Biochemist: The target is a DUF4440 domain-containing protein from Janthinobacterium: MLACAAFCLQADAAEPTLEATIVALDAKAFDAFNHCADAGRLQEHASYFARDVEFYHDQGGVTWNRDAMLANTQQHVCGKFRREIVAGSQRVYPIQDFGAIEQGSHRFCQFDTGSCDGLADFTIIWKQSPAGWHMTRVLSYGHRANK

The starting minibinder, our first reference, is: VFEFSIKQLRRIIRRLREVLREMRERGDKKAAKKLEKLLKQLIRVVKELEKNEGSSKAEELQKEINEILSEISDILRKRPGYSGFIQVLNIFYW

A model of the two together, with the target as the first chain:
């Protein structure tokens, strides 16, 4: 009888799930966003977006491209606010032959005071291409006070 | 330069008036005086933008509007207890 020496002690690196992939991409994109007052970090954040990304904000209206979205971020966010995911809120779904839907909730916290006064829900449409994953549509909605 | 539409600016002004009223009701005279000054400046520049939409002046007016709104944002973020302030601040971030 053959020895059981063929039992695999080798642990193959598990391929990340779609959820783990998107959660990691979101974390990297918004680590850059949260440090965008620092040199190069706003452009790093920008690299996660399609040039023609559309951003739908229930209180602020629609921003029609990446350059306009980054102008707002530079002017009104960098050095003032950071974005924080509500723990356990993220859900990720495939879009057949395209990419992924990410849904969740996020808070906006101030560097100066540590206060996290704003809360909203979000949906992001990620596109996968040979160049990597990029956000193509972003919705941030249900903006309310964070209790 | 991020460009606000006239409709967005009118909504922001309406919300800022509500915050200013709340500041006065609570007796926060210093913050109310600062906000009132900036709000008057904002209203003047927005009226000028209305007259100059599509012209070369519009970009310069938008830069001024962004600067005024950044100063207003700084006042509001330091006063998180006002119920109306979140409806203004929400516009600036995701």
């Amino acid at each position: 009888m053959l020895a059981c020496a063929a039992f695999c002690l080798q642990a193959d690196a598990a391929e990340p799930t779609l959820e783990a992939t998107i959660v990691a991409l979101d974390a990297k994109a918004f680590d850059a966003f949260n440090h965008c007052a620092d040199a190069g970090r706003l452009q790093e954040h920008a690299s996660y977006f399609a040039r023609d990304v559309e951003f739908y904000h229930d209180q602020g209206g629609v921003t029609w491209n990446r350059d306009a979205m980054l102008a707002n971020t530079q002017q009104h966010v960098c050095g003032k606010f950071r974005r924080e995911i509500v723990a356990g809120s993220q859900r990720v779904y495939p879009i057949q032959d395209f990419g992924a839907i990410e849904q969740g909730s996020h808070r906006f916290c101030q560097f100066d005071t540590g206060s996290c006064d704003g809360l909203a829900d979000f949906t992001i449409i990620w596109k996968q291409s040979p160049a990597g994953w990029h956000m193509t549509r972003v919705l941030s909605y249900g903006h309310r006070a964070n209790k | 330069v991020f460009e606000f539409s006239i409709k967005q600016l009118r909504r922001i002004i309406r919300r800022l008036r509500e915050v200013l009223r709340e500041m006065r009701e609570r007796g926060d005279k210093k913050a109310a005086k600062k906000l009132e000054k900036l709000l008057k400046q904002l209203i003047r520049v927005v009226k000028e933008l209305e007259k100059n939409e599509g012209s070369s002046k519009a970009e310069e007016l938008q830069k001024e509007i962004n600067e005024i709104l950044s100063e207003i944002s700084d006042i509001l973020r330091k006063r998180p207890g006002y119920s109306g302030f979140i409806q203004v601040l929400n516009i600036f971030y995701w």

Where do they meet?

Structural biologist: The target site combines aromatic residues, including Phe33, Phe55, Phe81 and Phe108, with polar ones such as His57, Asn72, His76 and Lys80. The binder mainly presents helices 3 and 4 and its terminal loops. All structures and binding effects here are computed and would need confirming by experiment.

Biochemist: Do asparagine in place of Gln8, in helix 1, and phenylalanine in place of Gln87, in helix 4, improve recognition?

Structural biologist: No, predicted recognition worsens greatly. Gln8 hydrogen-bonds to the backbone of target Gly60, while Gln87 has no steady partner. The mutant cannot be placed reliably, so contacts offer no explanation.

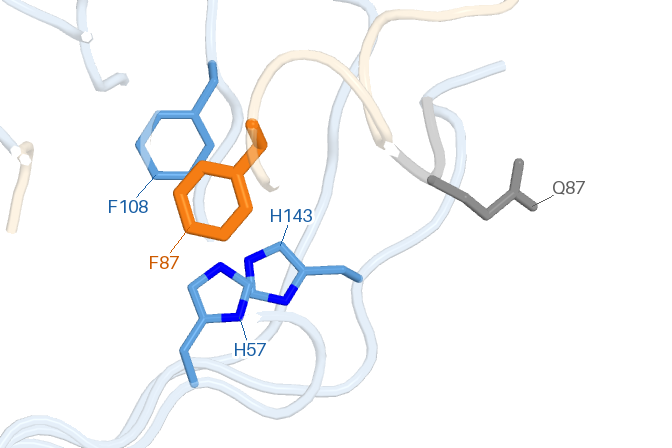
Phenylalanine in place of Gln87, overlaid on the reference pose near His57, Phe108 and His143, with old side chains gray, new ones orange and target residues blue. These views use one predicted model apiece and draw its polar contacts as dashes; the text goes by what most predictions agree on, which may be fewer bonds.

Biochemist: Characterise phenylalanine in place of Gln87 with glutamate in place of neighbouring Val88.

Structural biologist: Very unfavourable: predicted binding suffers. Neither original residue holds the target steadily, and no dependable pose emerges to explain the loss.

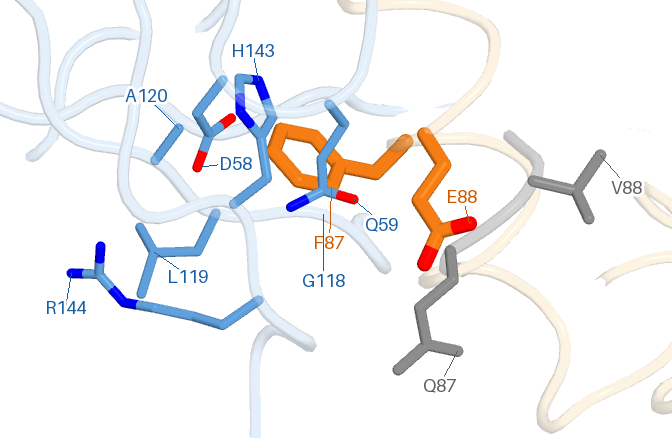
Phenylalanine in place of Gln87 and glutamate in place of Val88, overlaid on the reference pose near target Gln59 and His143.

Biochemist: Choose a label for phenylalanine in place of Gln87 with valine in place of Phe92, in the C-terminal loop.

Structural biologist: Strongly detrimental, by prediction. Phe92 rests against target His76, and its backbone bonds to Asn72. Valine offers less surface, but this mutant's placement is too uncertain to interpret.

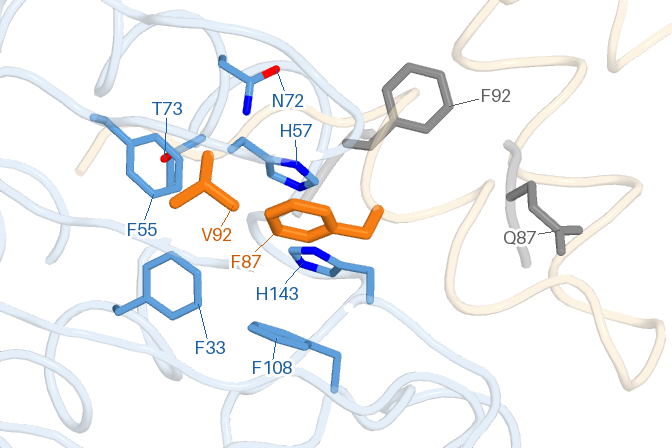
Valine in place of Phe92 and phenylalanine in place of Gln87, overlaid on the reference pose near target His57, Asn72 and Phe108.

Biochemist: Would asparagine in place of Ser70, in helix 3, and isoleucine in place of Phe85, in helix 4, make binding worse or better?

Structural biologist: Better, as modelled, and this becomes the reference. Ser70 hydrogen-bonds to target Lys80; the longer amide also reaches His76 and the Gln75 backbone. Ile85 gives up Phe85's contact with target Asp117. The wider polar network plausibly helps, though neither replacement is isolated.

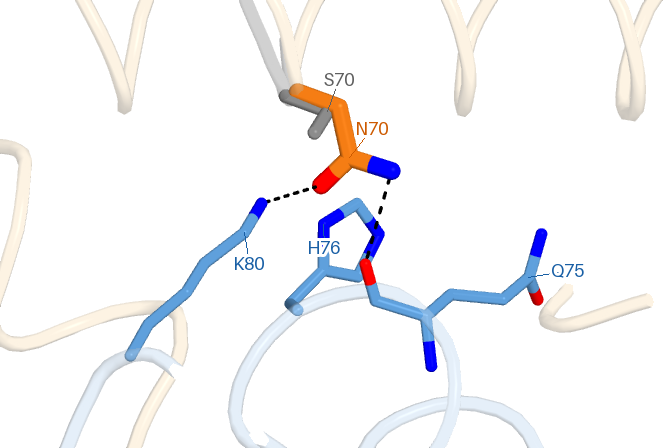
Asparagine in place of Ser70, beside target Gln75, His76 and Lys80.

Biochemist: On this reference, do phenylalanine in place of Gln87 and valine in place of Phe92 improve recognition?

Structural biologist: No, predicted recognition worsens. The binder shifts, and Val92 trades target Asn72 and His76 for Val77 and Phe81. Gln87 grazes target Gln59, whereas Phe87 finds no steady partner. Binder Ile86 and Asn90 lose contacts too.

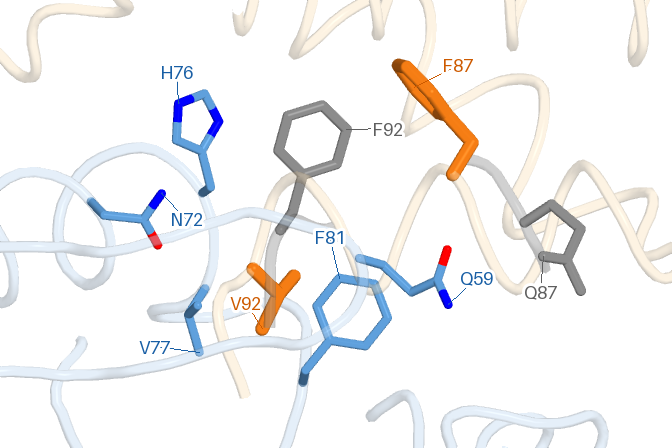
Valine in place of Phe92 and phenylalanine in place of Gln87, with target Gln59, His76 and Phe81.

Biochemist: Characterise asparagine in place of Gln8, phenylalanine in place of Gln87 and glycine in place of loop residue Asn90.

Structural biologist: Favourable: predicted binding improves, and all three carry forward. In a shifted pose, Phe87 nestles against target Phe81, Phe108, Asp117 and Gly118, and Asn8 keeps the Gly60 bond. Gly90 surrenders Asn90's backbone bond to target His57, but binder Arg15 and Ser83 gain bonds to Gln59 and Asp117. Glycine's flexibility may let the ring settle, although the background has also changed since the other two replacements were first paired.

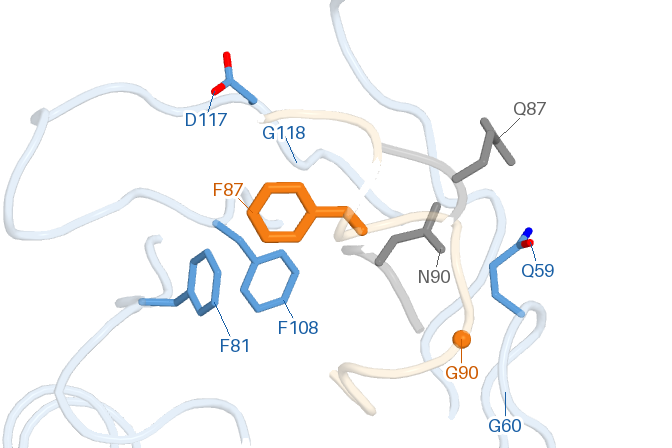
Phenylalanine in place of Gln87 and glycine in place of Asn90, with the old binder overlaid on the new pose, near target Gln59, Phe81 and Phe108.

Biochemist: What label suits methionine in place of Lys78, in helix 3, with tryptophan in place of loop residue Tyr93?

Structural biologist: Strongly detrimental, the prediction says. Met78 leans on target Asp112 and Thr113, where lysine only skims Asp112. Trp93 reaches target His76 but loses tyrosine's contacts with His57 and Thr63 and its bonds to Gly60 and Asn72. The larger ring may fit poorly.

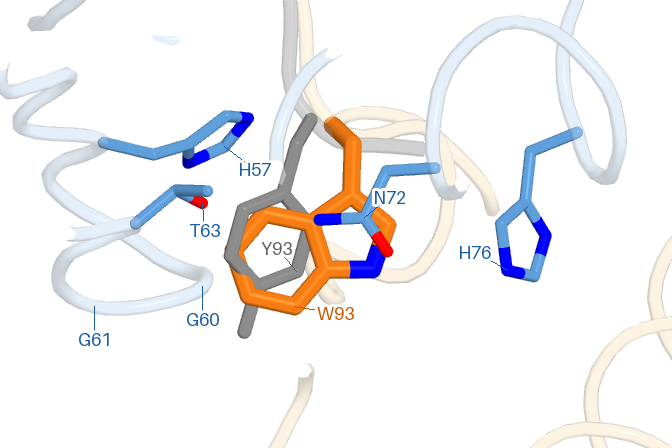
Tryptophan in place of Tyr93, among target His57, Gly60, Thr63 and Asn72.

Biochemist: Would histidine in place of Asn70 and alanine in place of Val88 be worse or better?

Structural biologist: Much worse, as computed. His70 keeps target Lys80 but drops the bonds to Gln75 and His76, perhaps because a ring cannot match the amide's geometry. Val88 now lies against target Gln59 and His143, contact that the smaller alanine largely loses.

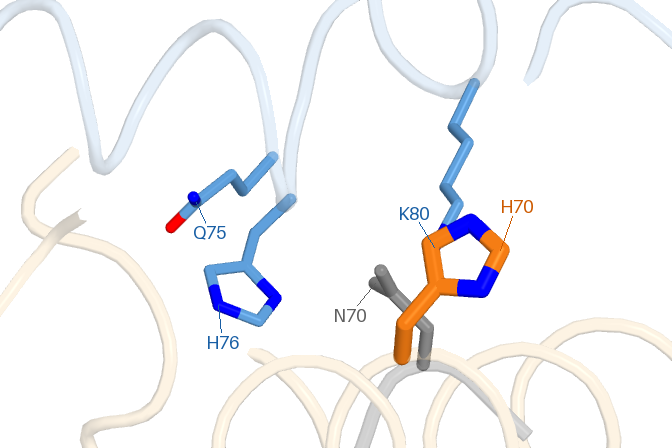
Histidine in place of Asn70, beside target Gln75, His76 and Lys80.

Biochemist: Do alanine in place of Arg77, in helix 3, and lysine in place of Ile86, in helix 4, improve recognition?

Structural biologist: No, predicted recognition falls sharply, leaving no trustworthy pose. Arg77 lies along target Lys80 and Phe81, hydrogen-bonds to Gln110 and forms a salt bridge with Asp112. Alanine lacks that reach and charge, while lysine puts a charge where Ile86 meets target Phe81. Either could hurt.

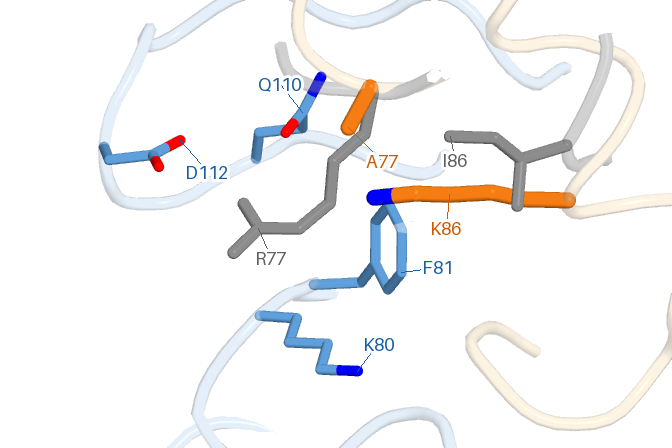
Alanine in place of Arg77 and lysine in place of Ile86, overlaid on the reference pose near target Phe81, Gln110 and Asp112.

Biochemist: Characterise valine in place of Arg77, leucine in place of Ile86 and methionine in place of loop residue Ile91.

Structural biologist: Very unfavourable for predicted binding. Val77 retains target Phe81 and the backbone bond to Gln110, but not the salt bridge. Leu86 leaves target Phe81, and Met91 loses isoleucine's hold on Asn72 and His76. Hydrophobicity alone seems insufficient.

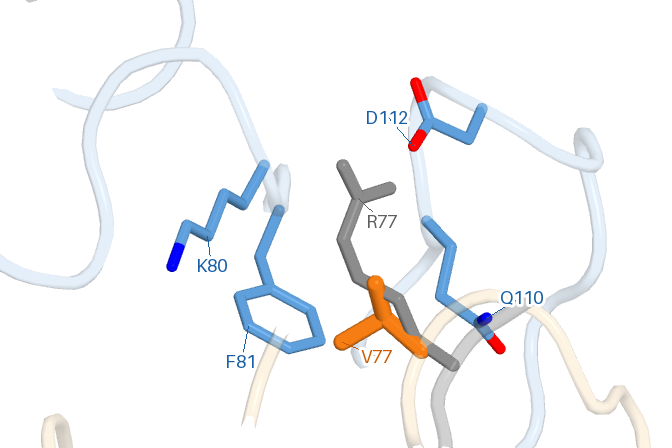
Valine in place of Arg77, beside target Phe81, Gln110 and Asp112.

Biochemist: How would you label leucine in place of Arg11, in helix 1, with glutamate in place of the terminal Trp94?

Structural biologist: Strongly detrimental in the model. Leu11 loses only a glancing contact with target Gln59. Trp94 occupies a pocket lined by target Phe30, Phe33, Phe49, Phe55, Phe108 and Val138. Glutamate reaches just part of it, the backbone bonds to His57, Ser140 and His143 vanish, and the binder shifts. Burying charge there is probably costly.

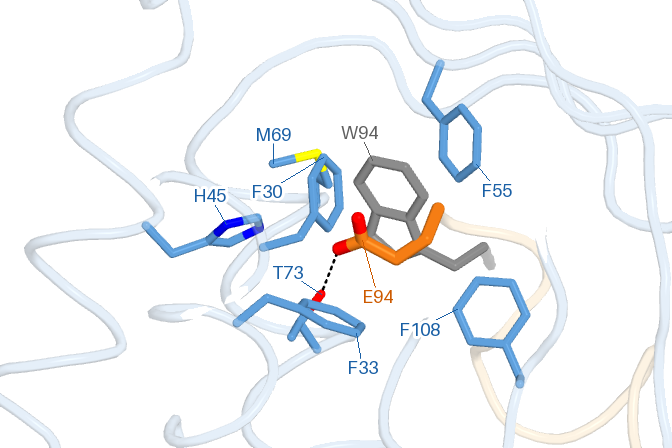
Glutamate in place of Trp94, among target Phe30, Phe33, Phe55 and Phe108.

Biochemist: Would leucine in place of Phe2, in the N-terminal loop, and methionine in place of Leu69, in helix 3, be worse or better?

Structural biologist: Far worse, by prediction. Phe2 spreads across target Thr63, Ala68, Ala71 and Asn72; leucine keeps only Asn72, suggesting that a broad ring suits this surface. Met69 loses a marginal touch on target His76.

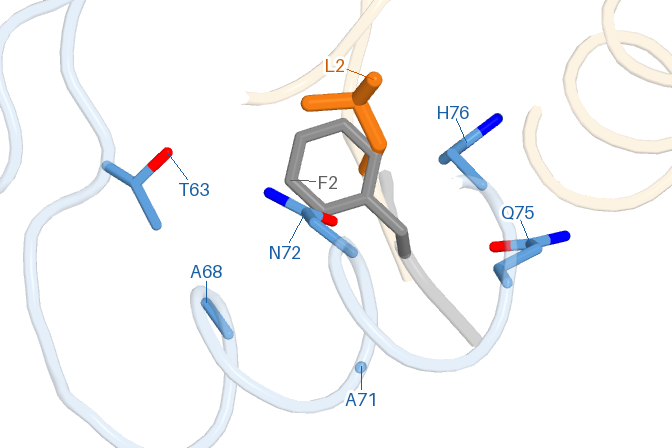
Leucine in place of Phe2, near target Thr63, Ala68, Ala71 and Asn72.

Biochemist: Do aspartate in place of Asn70 and phenylalanine in place of Ile91 improve recognition?

Structural biologist: No, predicted recognition worsens. Asp70 forms a salt bridge with target Lys80 but loses Gln75 and His76, consistent with lacking the amide's hydrogen-bond donor. Phe91 keeps its backbone bond to target Asn72 but leaves His76.

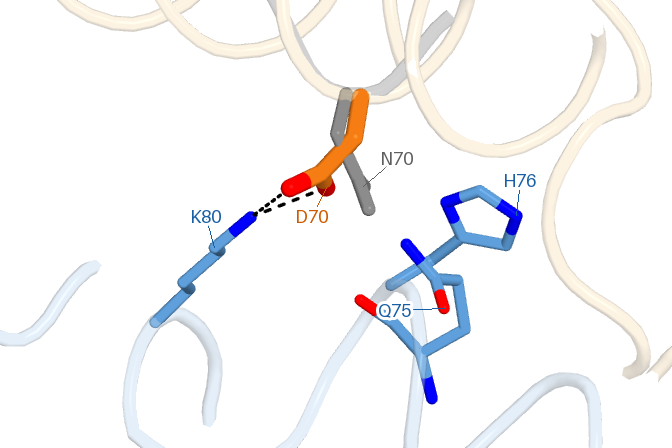
Aspartate in place of Asn70, beside target Gln75, His76 and Lys80.

Biochemist: Characterise valine in place of Phe92 with isoleucine in place of Trp94.

Structural biologist: Favourable: predicted binding improves, giving a new reference. Val92 keeps target Phe81 and a backbone bond to His57, releasing Val77 and Phe108. Ile94 touches less of the pocket, retaining target Phe33 and Phe108, but preserves the backbone bonds to His57, Ser140 and His143. Smaller side chains might relieve crowding; the contacts alone do not explain the gain.

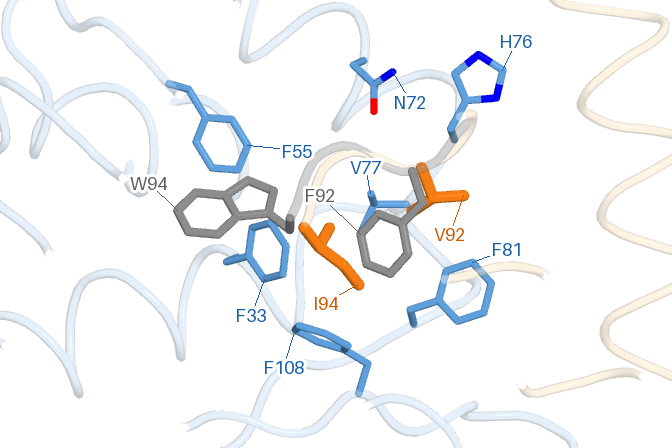
Isoleucine in place of Trp94 and valine in place of Phe92, among target Phe33, Phe81 and Phe108.

Biochemist: Choose a label for aspartate in place of Arg77 with isoleucine in place of Gly84, in helix 4.

Structural biologist: Strongly detrimental, as predicted, with no reliable placement. Aspartate could repel target Asp112, arginine's partner, and isoleucine could crowd Asp117 and Ala145, which glycine just brushes.

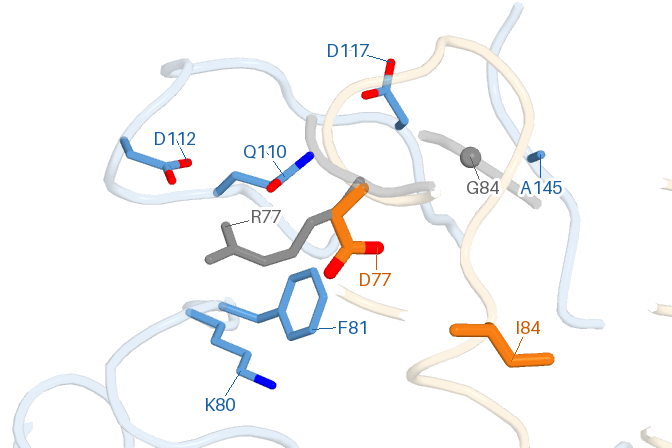
Aspartate in place of Arg77 and isoleucine in place of Gly84, overlaid on the reference pose near target Asp112, Asp117 and Ala145.

Biochemist: Would arginine in place of Phe87 and phenylalanine in place of Tyr93 be worse or better?

Structural biologist: Much worse, as modelled. Arg87 still meets target Phe81 and Phe108, even bonding to the latter's backbone, but leaves Asp117 and Gly118. Phe93 loses target Phe55, His57 and Thr63, along with tyrosine's hydrogen bonds. The blame cannot be divided.

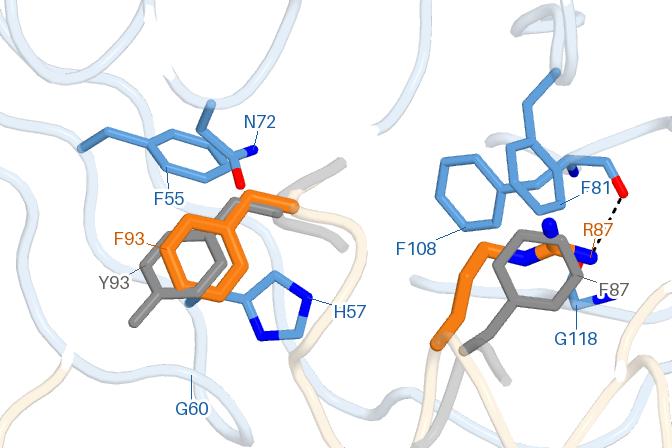
Phenylalanine in place of Tyr93 and arginine in place of Phe87, among target His57, Gly60, Phe81 and Phe108.

Biochemist: Do serine in place of Val92 and methionine in place of Tyr93 improve recognition?

Structural biologist: No; predicted recognition is about the same, so the reference stays. Ser92 exchanges target His57 and Phe81 for a bond to the His76 backbone. Flexible Met93 covers the same target residues as tyrosine without bonding to Gly60, so that bond seems dispensable here.

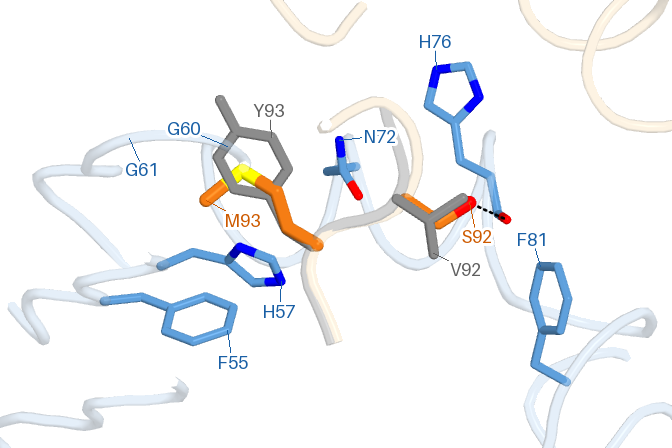
Methionine in place of Tyr93 and serine in place of Val92, near target His57, Gly60 and His76.

Biochemist: Which design is best overall?

Structural biologist: The one carrying Asn8, Asn70, Ile85, Phe87, Gly90, Val92 and Ile94. Its interface is confidently modelled, and its predicted binding far exceeds the starting design's: VFEFSIKNLRRIIRRLREVLREMRERGDKKAAKKLEKLLKQLIRVVKELEKNEGSSKAEELQKEINEILNEISDILRKRPGYSGIIFVLGIVYI

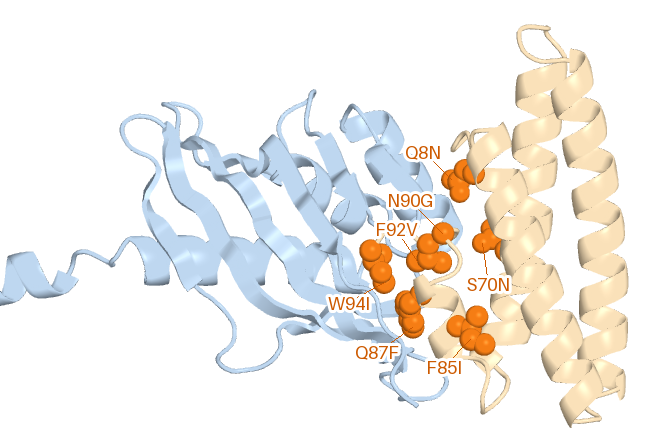
The final complex, with the target pale blue, the binder pale orange and changed side chains as orange spheres.

Biochemist: What does this target want from a binder?

Structural biologist: Since replacements come in groups, individual preferences are inferences. The predictions favour a neutral amide at binder position 70 for target Gln75, His76 and Lys80, and arginine at 77 for Gln110 and Asp112. They favour phenylalanine at 2, and at 87 alongside Gly90, with branched hydrophobic residues at 86, 88 and 91.

The binder's tail does best with its backbone bonded to target His57, Asn72, Ser140 and His143. It suits a small side chain at 92, tyrosine at 93 (or methionine with Ser92), and a compact hydrophobic residue at 94. The predictions argue against shortening Arg77 or reversing its charge, putting other aromatic rings at 93, and bringing charge against the target's phenylalanines from 86, 87 or 94.